# Side-chain swaps in a minibinder against a Nocardia SnoaL-like protein

An arginine on a loop just ahead of a helix marks one end of this site on a SnoaL-like domain-containing protein from Nocardia. More arginines lie at the other end, with small and aromatic side chains in between. A 70-residue minibinder was modelled against this surface. All structures and outcomes described here were computed, and none was tested experimentally.

Target sequence: MSTSDPHHHSAWRIRAWDDTRLAERFLELGLVAVSEDDIGQDVTRFASEKALRRKILEENPGRSEQAIGTFVTYWRDFSRTMKTGDIIVLAYRDRRETLRAAVGSVAGEYEYRANEPDLRLRHRRAVRWHMTLNRSELDDDLRRAVNTPATINRFRAGDAYSRLAAMASDSEEAHGV

Starting binder: MIEEIKKLKFRLEDILYILIAIWNTLEDIIYSGGSENVEELEKIADELEVIMIAIDDMINRLEEILEAMQ

The binder met the target through two helices. Each design carried several swaps in the binder and was compared with the template, the best sequence up to that point, initially the starting binder.

## Asp14Gln/Ile30Tyr/Tyr31Ile

Consider Asp14Gln/Ile30Tyr/Tyr31Ile, all in the first helix. Asp14 had formed a salt bridge with target Arg63 and hydrogen bonds with Ser64. Ile30 had touched target Arg156, while Tyr31 had contacted Ser10 and Arg154. Predicted affinity fell sharply relative to the template. Gln14 made no lasting contact, Tyr30 only grazed the target, and Ile31 kept Arg154 alone. Binder Phe10 also left the Arg63 loop, suggesting that the aspartate had helped anchor that end.

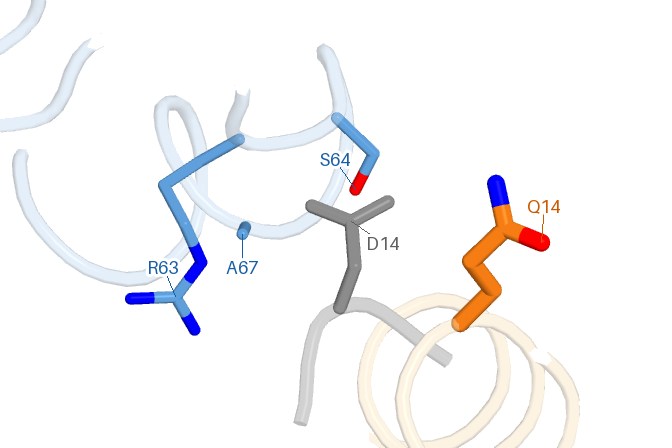
Asp14Gln beside target Arg63, Ser64 and Ala67, with the old side chain gray, the new one orange and target residues blue. These views use one predicted model apiece and draw its polar contacts as dashes; some don't hold up in repeat predictions, and the text doesn't count them.

## Phe10Glu/Leu16Gln

Phe10 had rested against target Gly62 and Arg63, and Leu16 had brushed Pro149. With Phe10Glu/Leu16Gln on the binder, predicted binding stayed level, and the template was kept. Glu10 still touched Arg63, and Gln16 settled against Pro149. The pose shifted, weakening the hold on Ser64 but letting binder Asn24 hydrogen-bond to target Asn153 and Arg156, which may have compensated.

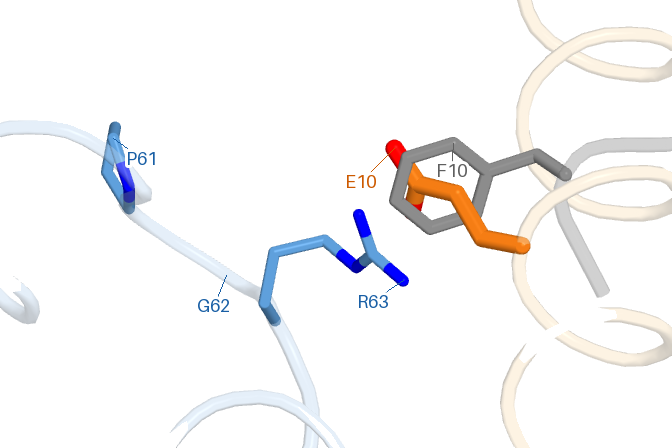
Phe10Glu with target Pro61, Gly62 and Arg63.

## Tyr17Asn/Tyr31Ser/Asp46Pro

Tyr17 had lain against target Arg63, Ala67 and Phe71, and Tyr31 against Arg154. Asp46, in the second helix, had paired with target Arg144 and Arg156. As a variant of the template, Tyr17Asn/Tyr31Ser/Asp46Pro was predicted to be a much weaker binder. It could not be placed reliably on the target. Losing aromatic surface and putting proline within a helix were both plausible causes.

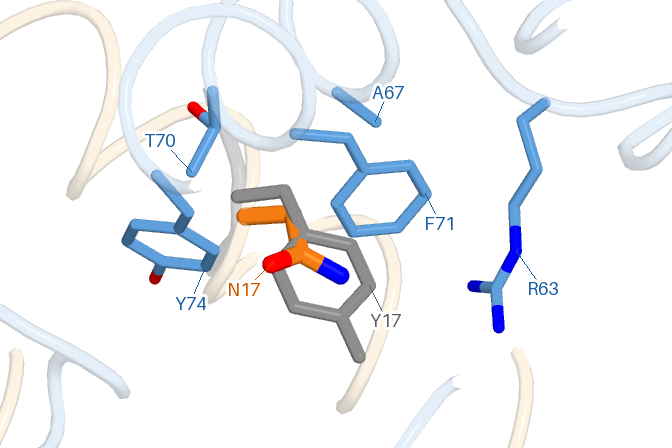
Tyr17Asn with target Arg63, Ala67, Thr70, Phe71 and Tyr74.

## Phe10Leu/Ile18Ala/Ile30Lys

These swaps replaced hydrophobic residues that had touched the target: Phe10 at Gly62 and Arg63, Ile18 at Ser64 and Gln66, and Ile30 at Arg156. Predicted affinity was neither raised nor lowered, so the template stood. In a shifted pose, Leu10 kept Arg63, Ala18 scarcely reached Gln66, and Lys30 approached the like-charged Arg144. None of the original side chains appeared essential.

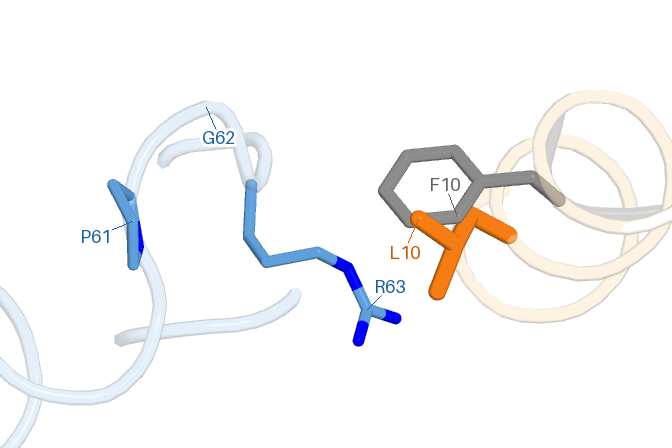
Phe10Leu with target Pro61, Gly62 and Arg63.

## Tyr17His/Glu49Lys/Met52Phe

Tyr17 had covered the target helix around Ala67 and Phe71. In the binder's second helix, Glu49 had paired with target Arg156 and Met52 had touched Pro149. With these swaps, predicted binding went down. His17 retained the helix contacts but not Arg63, Lys49 made only glancing contacts, and Phe52 covered Thr148 and Pro149. Binder Ile20 also lost target Thr70 and Tyr74, so looser central packing may have contributed.

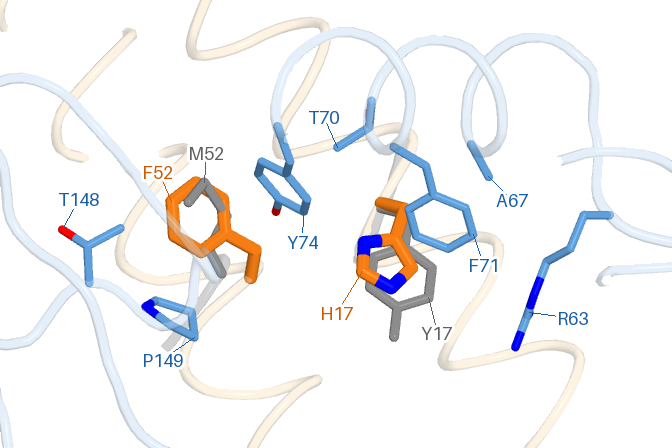
Tyr17His and Met52Phe with target Ala67, Thr70, Phe71, Thr148 and Pro149.

## Phe10Leu/Glu13Asp/Glu27Pro

Phe10 and Glu13 had both engaged target Arg63, the latter through a salt bridge, and Glu27 had paired with Arg156. This variant was predicted to bind far more weakly than the template. No dependable pose emerged. Since Leu10 had been tolerated earlier, suspicion fell on the shorter acid at 13 or on Pro27, which removed a backbone hydrogen-bond donor from the helix.

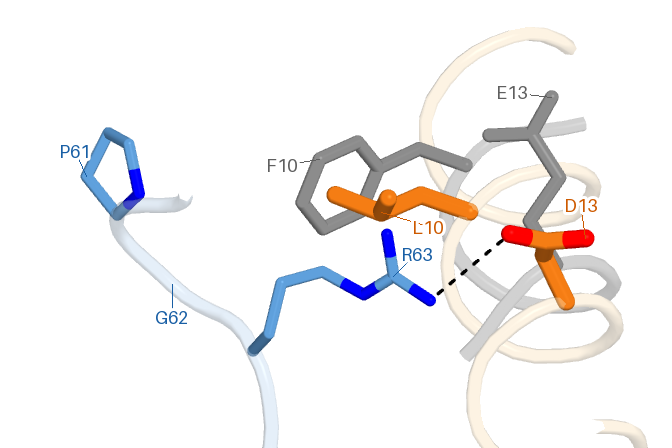
Phe10Leu and Glu13Asp with target Pro61, Gly62 and Arg63.

## Glu13Asn/Ile20Met

Consider Glu13Asn/Ile20Met. Glu13 had paired with target Arg63, and Ile20 had sat among Thr70, Tyr74 and Ala150. Modelled affinity was lowered relative to the template. Asn13 hardly reached Arg63, while Met20 exchanged Tyr74 for Pro149. Position 13 had given up a salt bridge without finding another partner, and flexible methionine may have fitted less snugly than branched isoleucine.

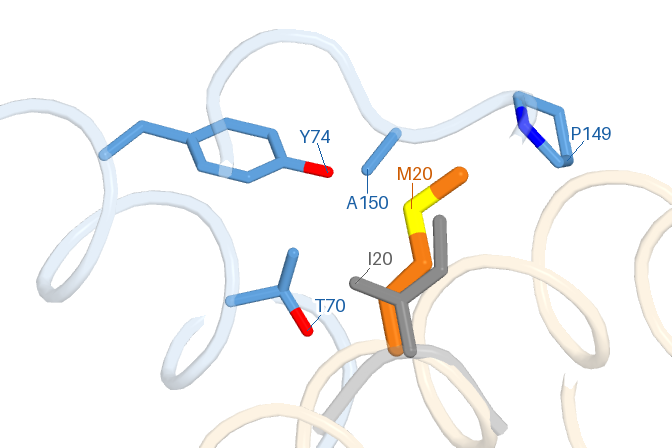
Ile20Met with target Thr70, Tyr74, Pro149 and Ala150.

## Ile20Arg/Glu27Gln

Ile20 had occupied the uncharged patch of target Thr70, Tyr74 and Ala150, while Glu27 had formed a salt bridge with Arg156. With Ile20Arg/Glu27Gln, predicted binding dropped below the template's. Arg20 kept only Ala150, and Gln27 touched Arg156 without the charge pairing. A long cation probably suited the patch poorly, although the swaps were not tested separately.

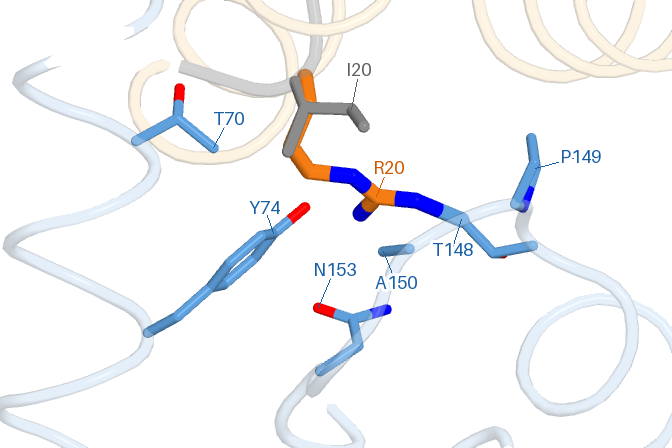
Ile20Arg with target Thr70, Tyr74, Ala150 and Asn153.

## Tyr31Met/Glu49Thr

Tyr31 had hydrogen-bonded to target Ser10 and leaned on Arg154, and Glu49 had paired with Arg156. The variant was predicted to be an equally effective binder and did not replace the template. Met31 lay against Arg156, whereas Thr49 only skimmed Arg144 and Thr148. The tyrosine hydroxyl and the salt bridge from position 49 both seemed dispensable.

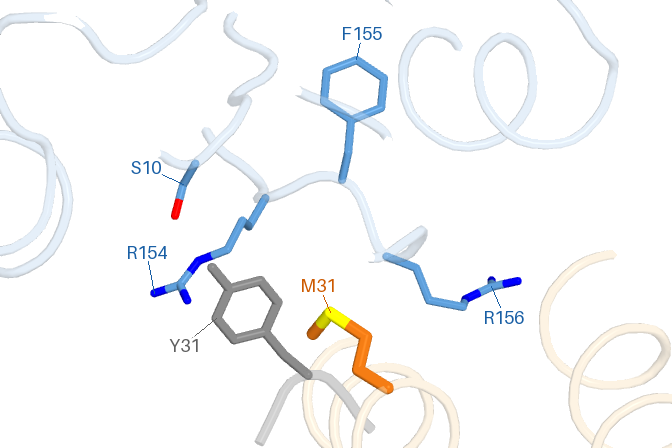
Tyr31Met with target Ser10, Arg154, Phe155 and Arg156.

## Glu27Tyr/Asp46Asn

Both acids had formed salt bridges with target Arg156, and Asp46 had also paired with Arg144. Computed affinity was about unchanged, leaving the template in place. Tyr27 rested on Arg156, Asn46 hydrogen-bonded to Arg144, and binder Tyr31 moved onto Arg156. Neutral side chains apparently could serve these arginines through packing and hydrogen bonding.

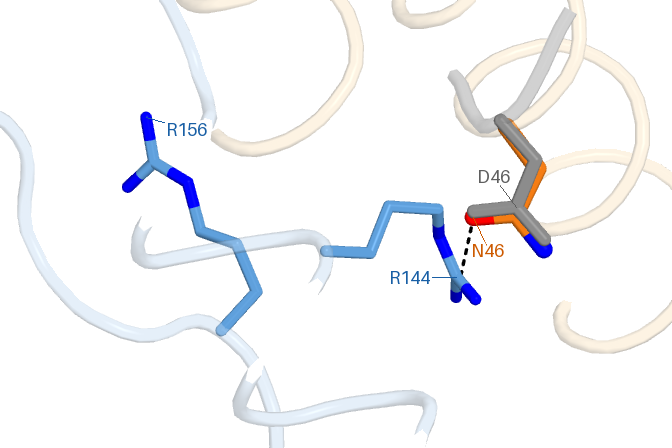
Asp46Asn with target Arg144 and Arg156.

## Glu13Lys/Glu49His

Glu13 had paired with target Arg63, and Glu49 with Arg156. With Glu13Lys/Glu49His on the binder, predicted binding went up, and this design became the template. Although near the like-charged Arg63, Lys13 formed a salt bridge with target Glu36 and lay against Phe71. Binder Tyr17 gained target Glu36 and Tyr74. His49 packed against target Asn147 and Thr148 and hydrogen-bonded to Thr148 and the Arg144 backbone. These new partners probably outweighed the lost arginine pairings, but neither swap could be credited alone.

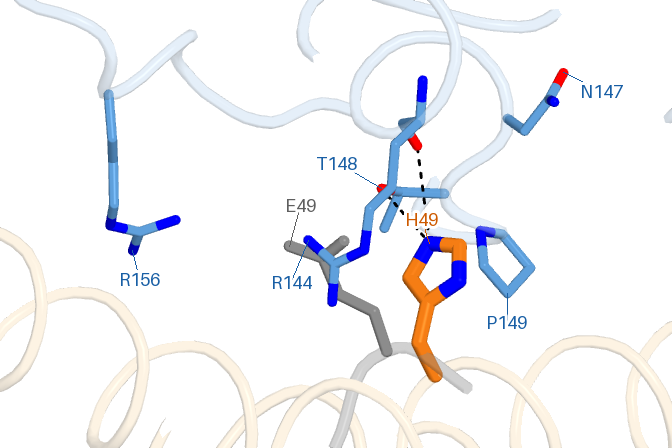
Glu49His with target Arg144, Asn147, Thr148, Pro149 and Arg156.

## Lys7Glu/Asp56Asn

Lys7, early in the first helix, had made no persistent contact. Asp56, in the second, had paired with target Arg15 and touched Pro149. The variant was predicted to bind about as well as the template and was not carried forward. Glu7 remained unengaged. Asn56 kept Pro149 and hydrogen-bonded to target Arg15 and Asp18, plausibly making up for the salt bridge.

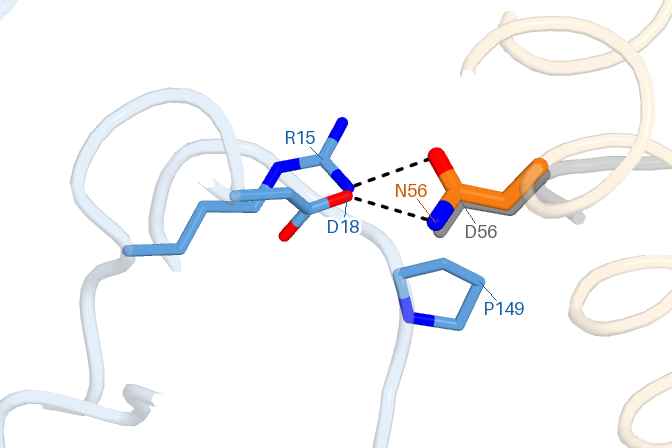
Asp56Asn with target Arg15, Asp18 and Pro149.

## Asp14Ala/Tyr31Gly

Consider Asp14Ala/Tyr31Gly. Asp14 had held target Arg63 and Ser64, while Tyr31 in this template had rested on Arg156 and Ala157. Predicted affinity was greatly lowered. The binder found no reliable placement. Alanine could not reproduce the polar bonds of aspartate, and glycine offered no side chain, so the first helix probably lost support at both ends.

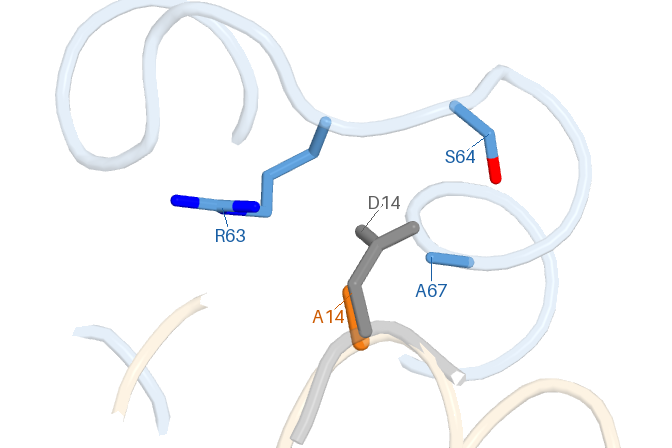
Asp14Ala with target Arg63, Ser64 and Ala67.

## Ala21Pro/Trp23Phe/Glu39Lys

In the first helix, Ala21 had grazed target Thr70 and Trp23 had touched Thr148. Binder Glu39, in the second, had no regular partner. Predicted binding rose, and this design became the template. Phe23 contacted both Arg144 and Thr148, while Pro21 and Lys39 added no contact. Binder Asn24 gained a hydrogen bond to target Asn153, Glu42 a salt bridge to Arg144, and His49 a hydrogen bond to the Thr148 backbone. The smaller ring may have allowed closer seating, though no swap was isolated. The contacts did not explain why a mid-helix proline was tolerated.

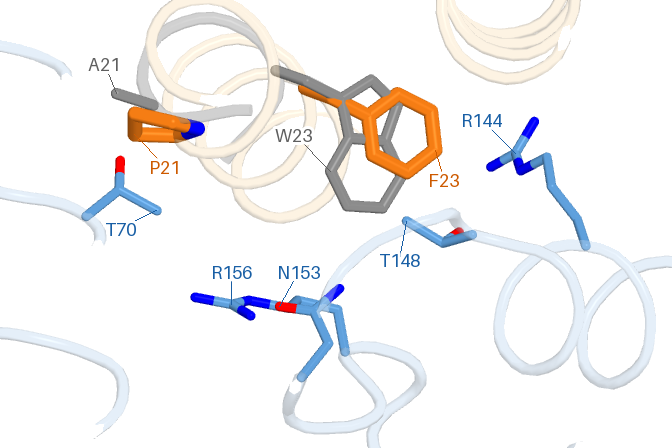
Trp23Phe and Ala21Pro with target Thr70, Arg144, Thr148, Asn153 and Arg156.

## Lys7Glu/Phe23His/His49Gln

Lys7 had no stable contact, Phe23 had touched target Arg144 and Thr148, and His49 had engaged both of these and Asn147. This variant was predicted to match the template, which was retained. Glu7 stayed free and His23 only brushed Thr148, but Gln49 preserved hydrogen bonds to Thr148 and the Arg144 backbone. Those bonds may have mattered more than the ring at 49.

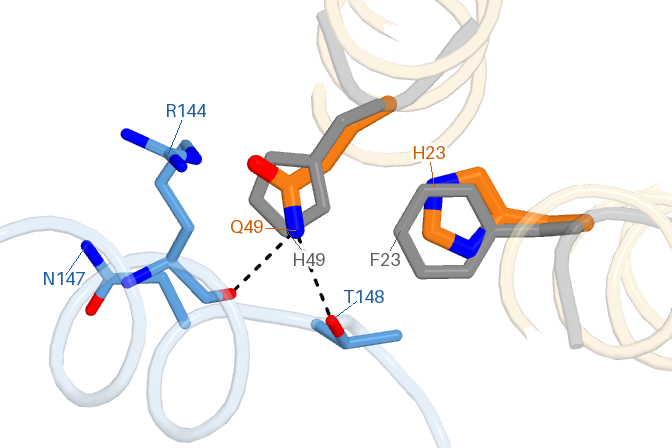
His49Gln and Phe23His with target Arg144, Asn147 and Thr148.

## Glu36Pro/Asp46Glu

The binder's own Glu36, in the loop between its helices, had made no sustained contact, whereas Asp46 had paired with target Arg144. Modelled affinity fell steeply relative to the template. Neither new residue engaged the target, and distant binder Lys13 lost target Glu36, Arg63 and Phe71. Because asparagine had been tolerated at 46, length may have mattered more there than charge. Proline could instead have distorted the connecting loop.

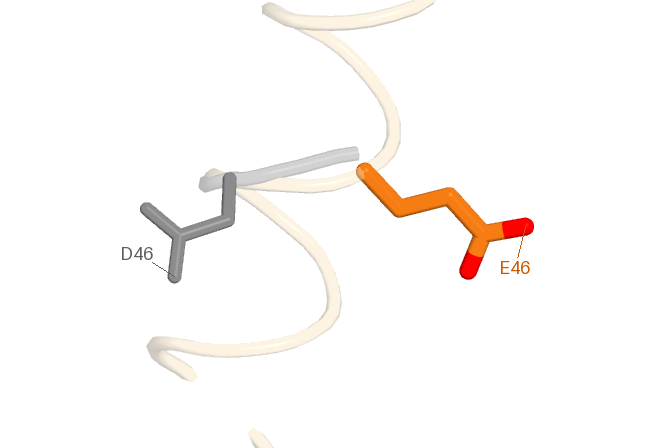
Asp46Glu, with the old binder laid onto the new pose and no target residue close enough to be drawn.

## Ile20Val/Phe23Tyr/Asn24Arg

Ile20 had touched target Ala150, Phe23 had contacted Arg144 and Thr148, and Asn24 had hydrogen-bonded to Asn153 and Arg156. With these swaps, predicted binding declined. Val20 reached Thr70 and Ala150, Tyr23 kept only Thr148, and Arg24 bonded instead to the backbone of target Ile152. Replacing a compact amide with a long cation at this arginine-rich end was a plausible cause.

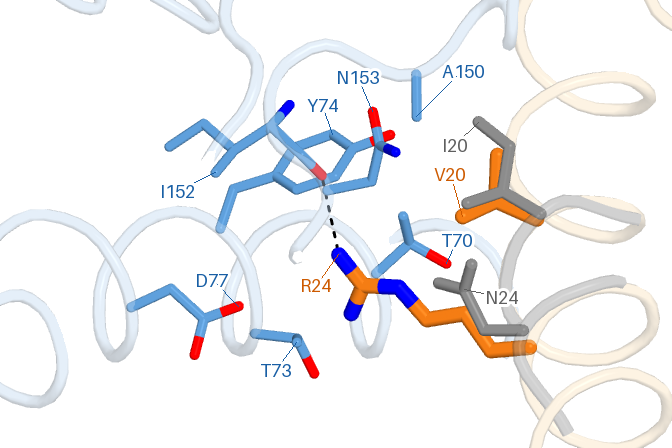
Asn24Arg and Ile20Val with target Thr70, Ala150, Ile152 and Asn153.

## Asp14Ser/Asp28Ser

Asp14 had bound target Arg63 and Ser64, and Asp28, further along the same helix, had paired with Arg156. The variant was predicted to be a weaker binder than the template. Ser14 kept a hydrogen bond to Arg63 but lost Ser64, and Ser28 scarcely met Arg156. A short hydroxyl seemed only a partial substitute for a carboxylate.

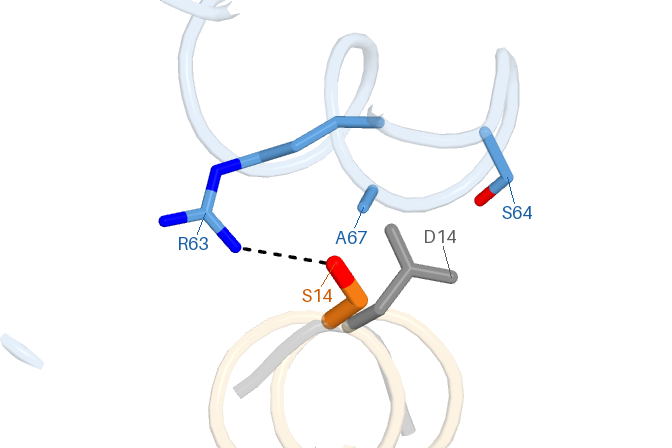
Asp14Ser with target Arg63, Ser64 and Ala67.

## What the target wants from a binder

The best design overall carried Glu13Lys/Ala21Pro/Trp23Phe/Glu39Lys/Glu49His. It was predicted to bind better than the starting binder, with a confidently modelled interface.

Final binder: MIEEIKKLKFRLKDILYILIPIFNTLEDIIYSGGSENVKELEKIADELHVIMIAIDDMINRLEEILEAMQ

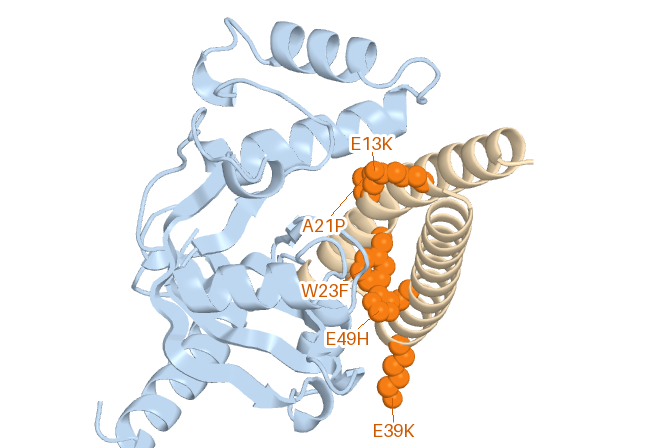
The final complex, with the target pale blue, the binder pale orange and side chains that differ from the start as orange spheres.

Since swaps always came in groups, preferences at single positions remained inferences. Most consistently, the predictions favored aspartate at binder position 14, facing target Arg63 and Ser64: every design that replaced it fared worse. Nearby, they favored lysine at 13 to reach target Glu36, tyrosine at 17 across the Ala67 to Tyr74 helix face, and isoleucine at 20 against Ala150.

At the other end, they favored phenylalanine or histidine at 23 near target Thr148, asparagine at 24 for Asn153 and Arg156, and histidine or glutamine at 49 to hydrogen-bond with Thr148 and the Arg144 backbone. Position 46 suited a short aspartate or asparagine, and 31 a long tyrosine or methionine. Acids at 27, 28 and 42 paired with the target arginines, though the charge at 27 was replaceable. Binder positions 7, 10, 18 and 56 tolerated change.

The predictions argued against shrinking positions 17 or 31, placing arginine at 20 or 24, and lengthening 46. Proline was accommodated at 21, but designs carrying it at 27, 36 or 46 were all predicted to bind far more weakly.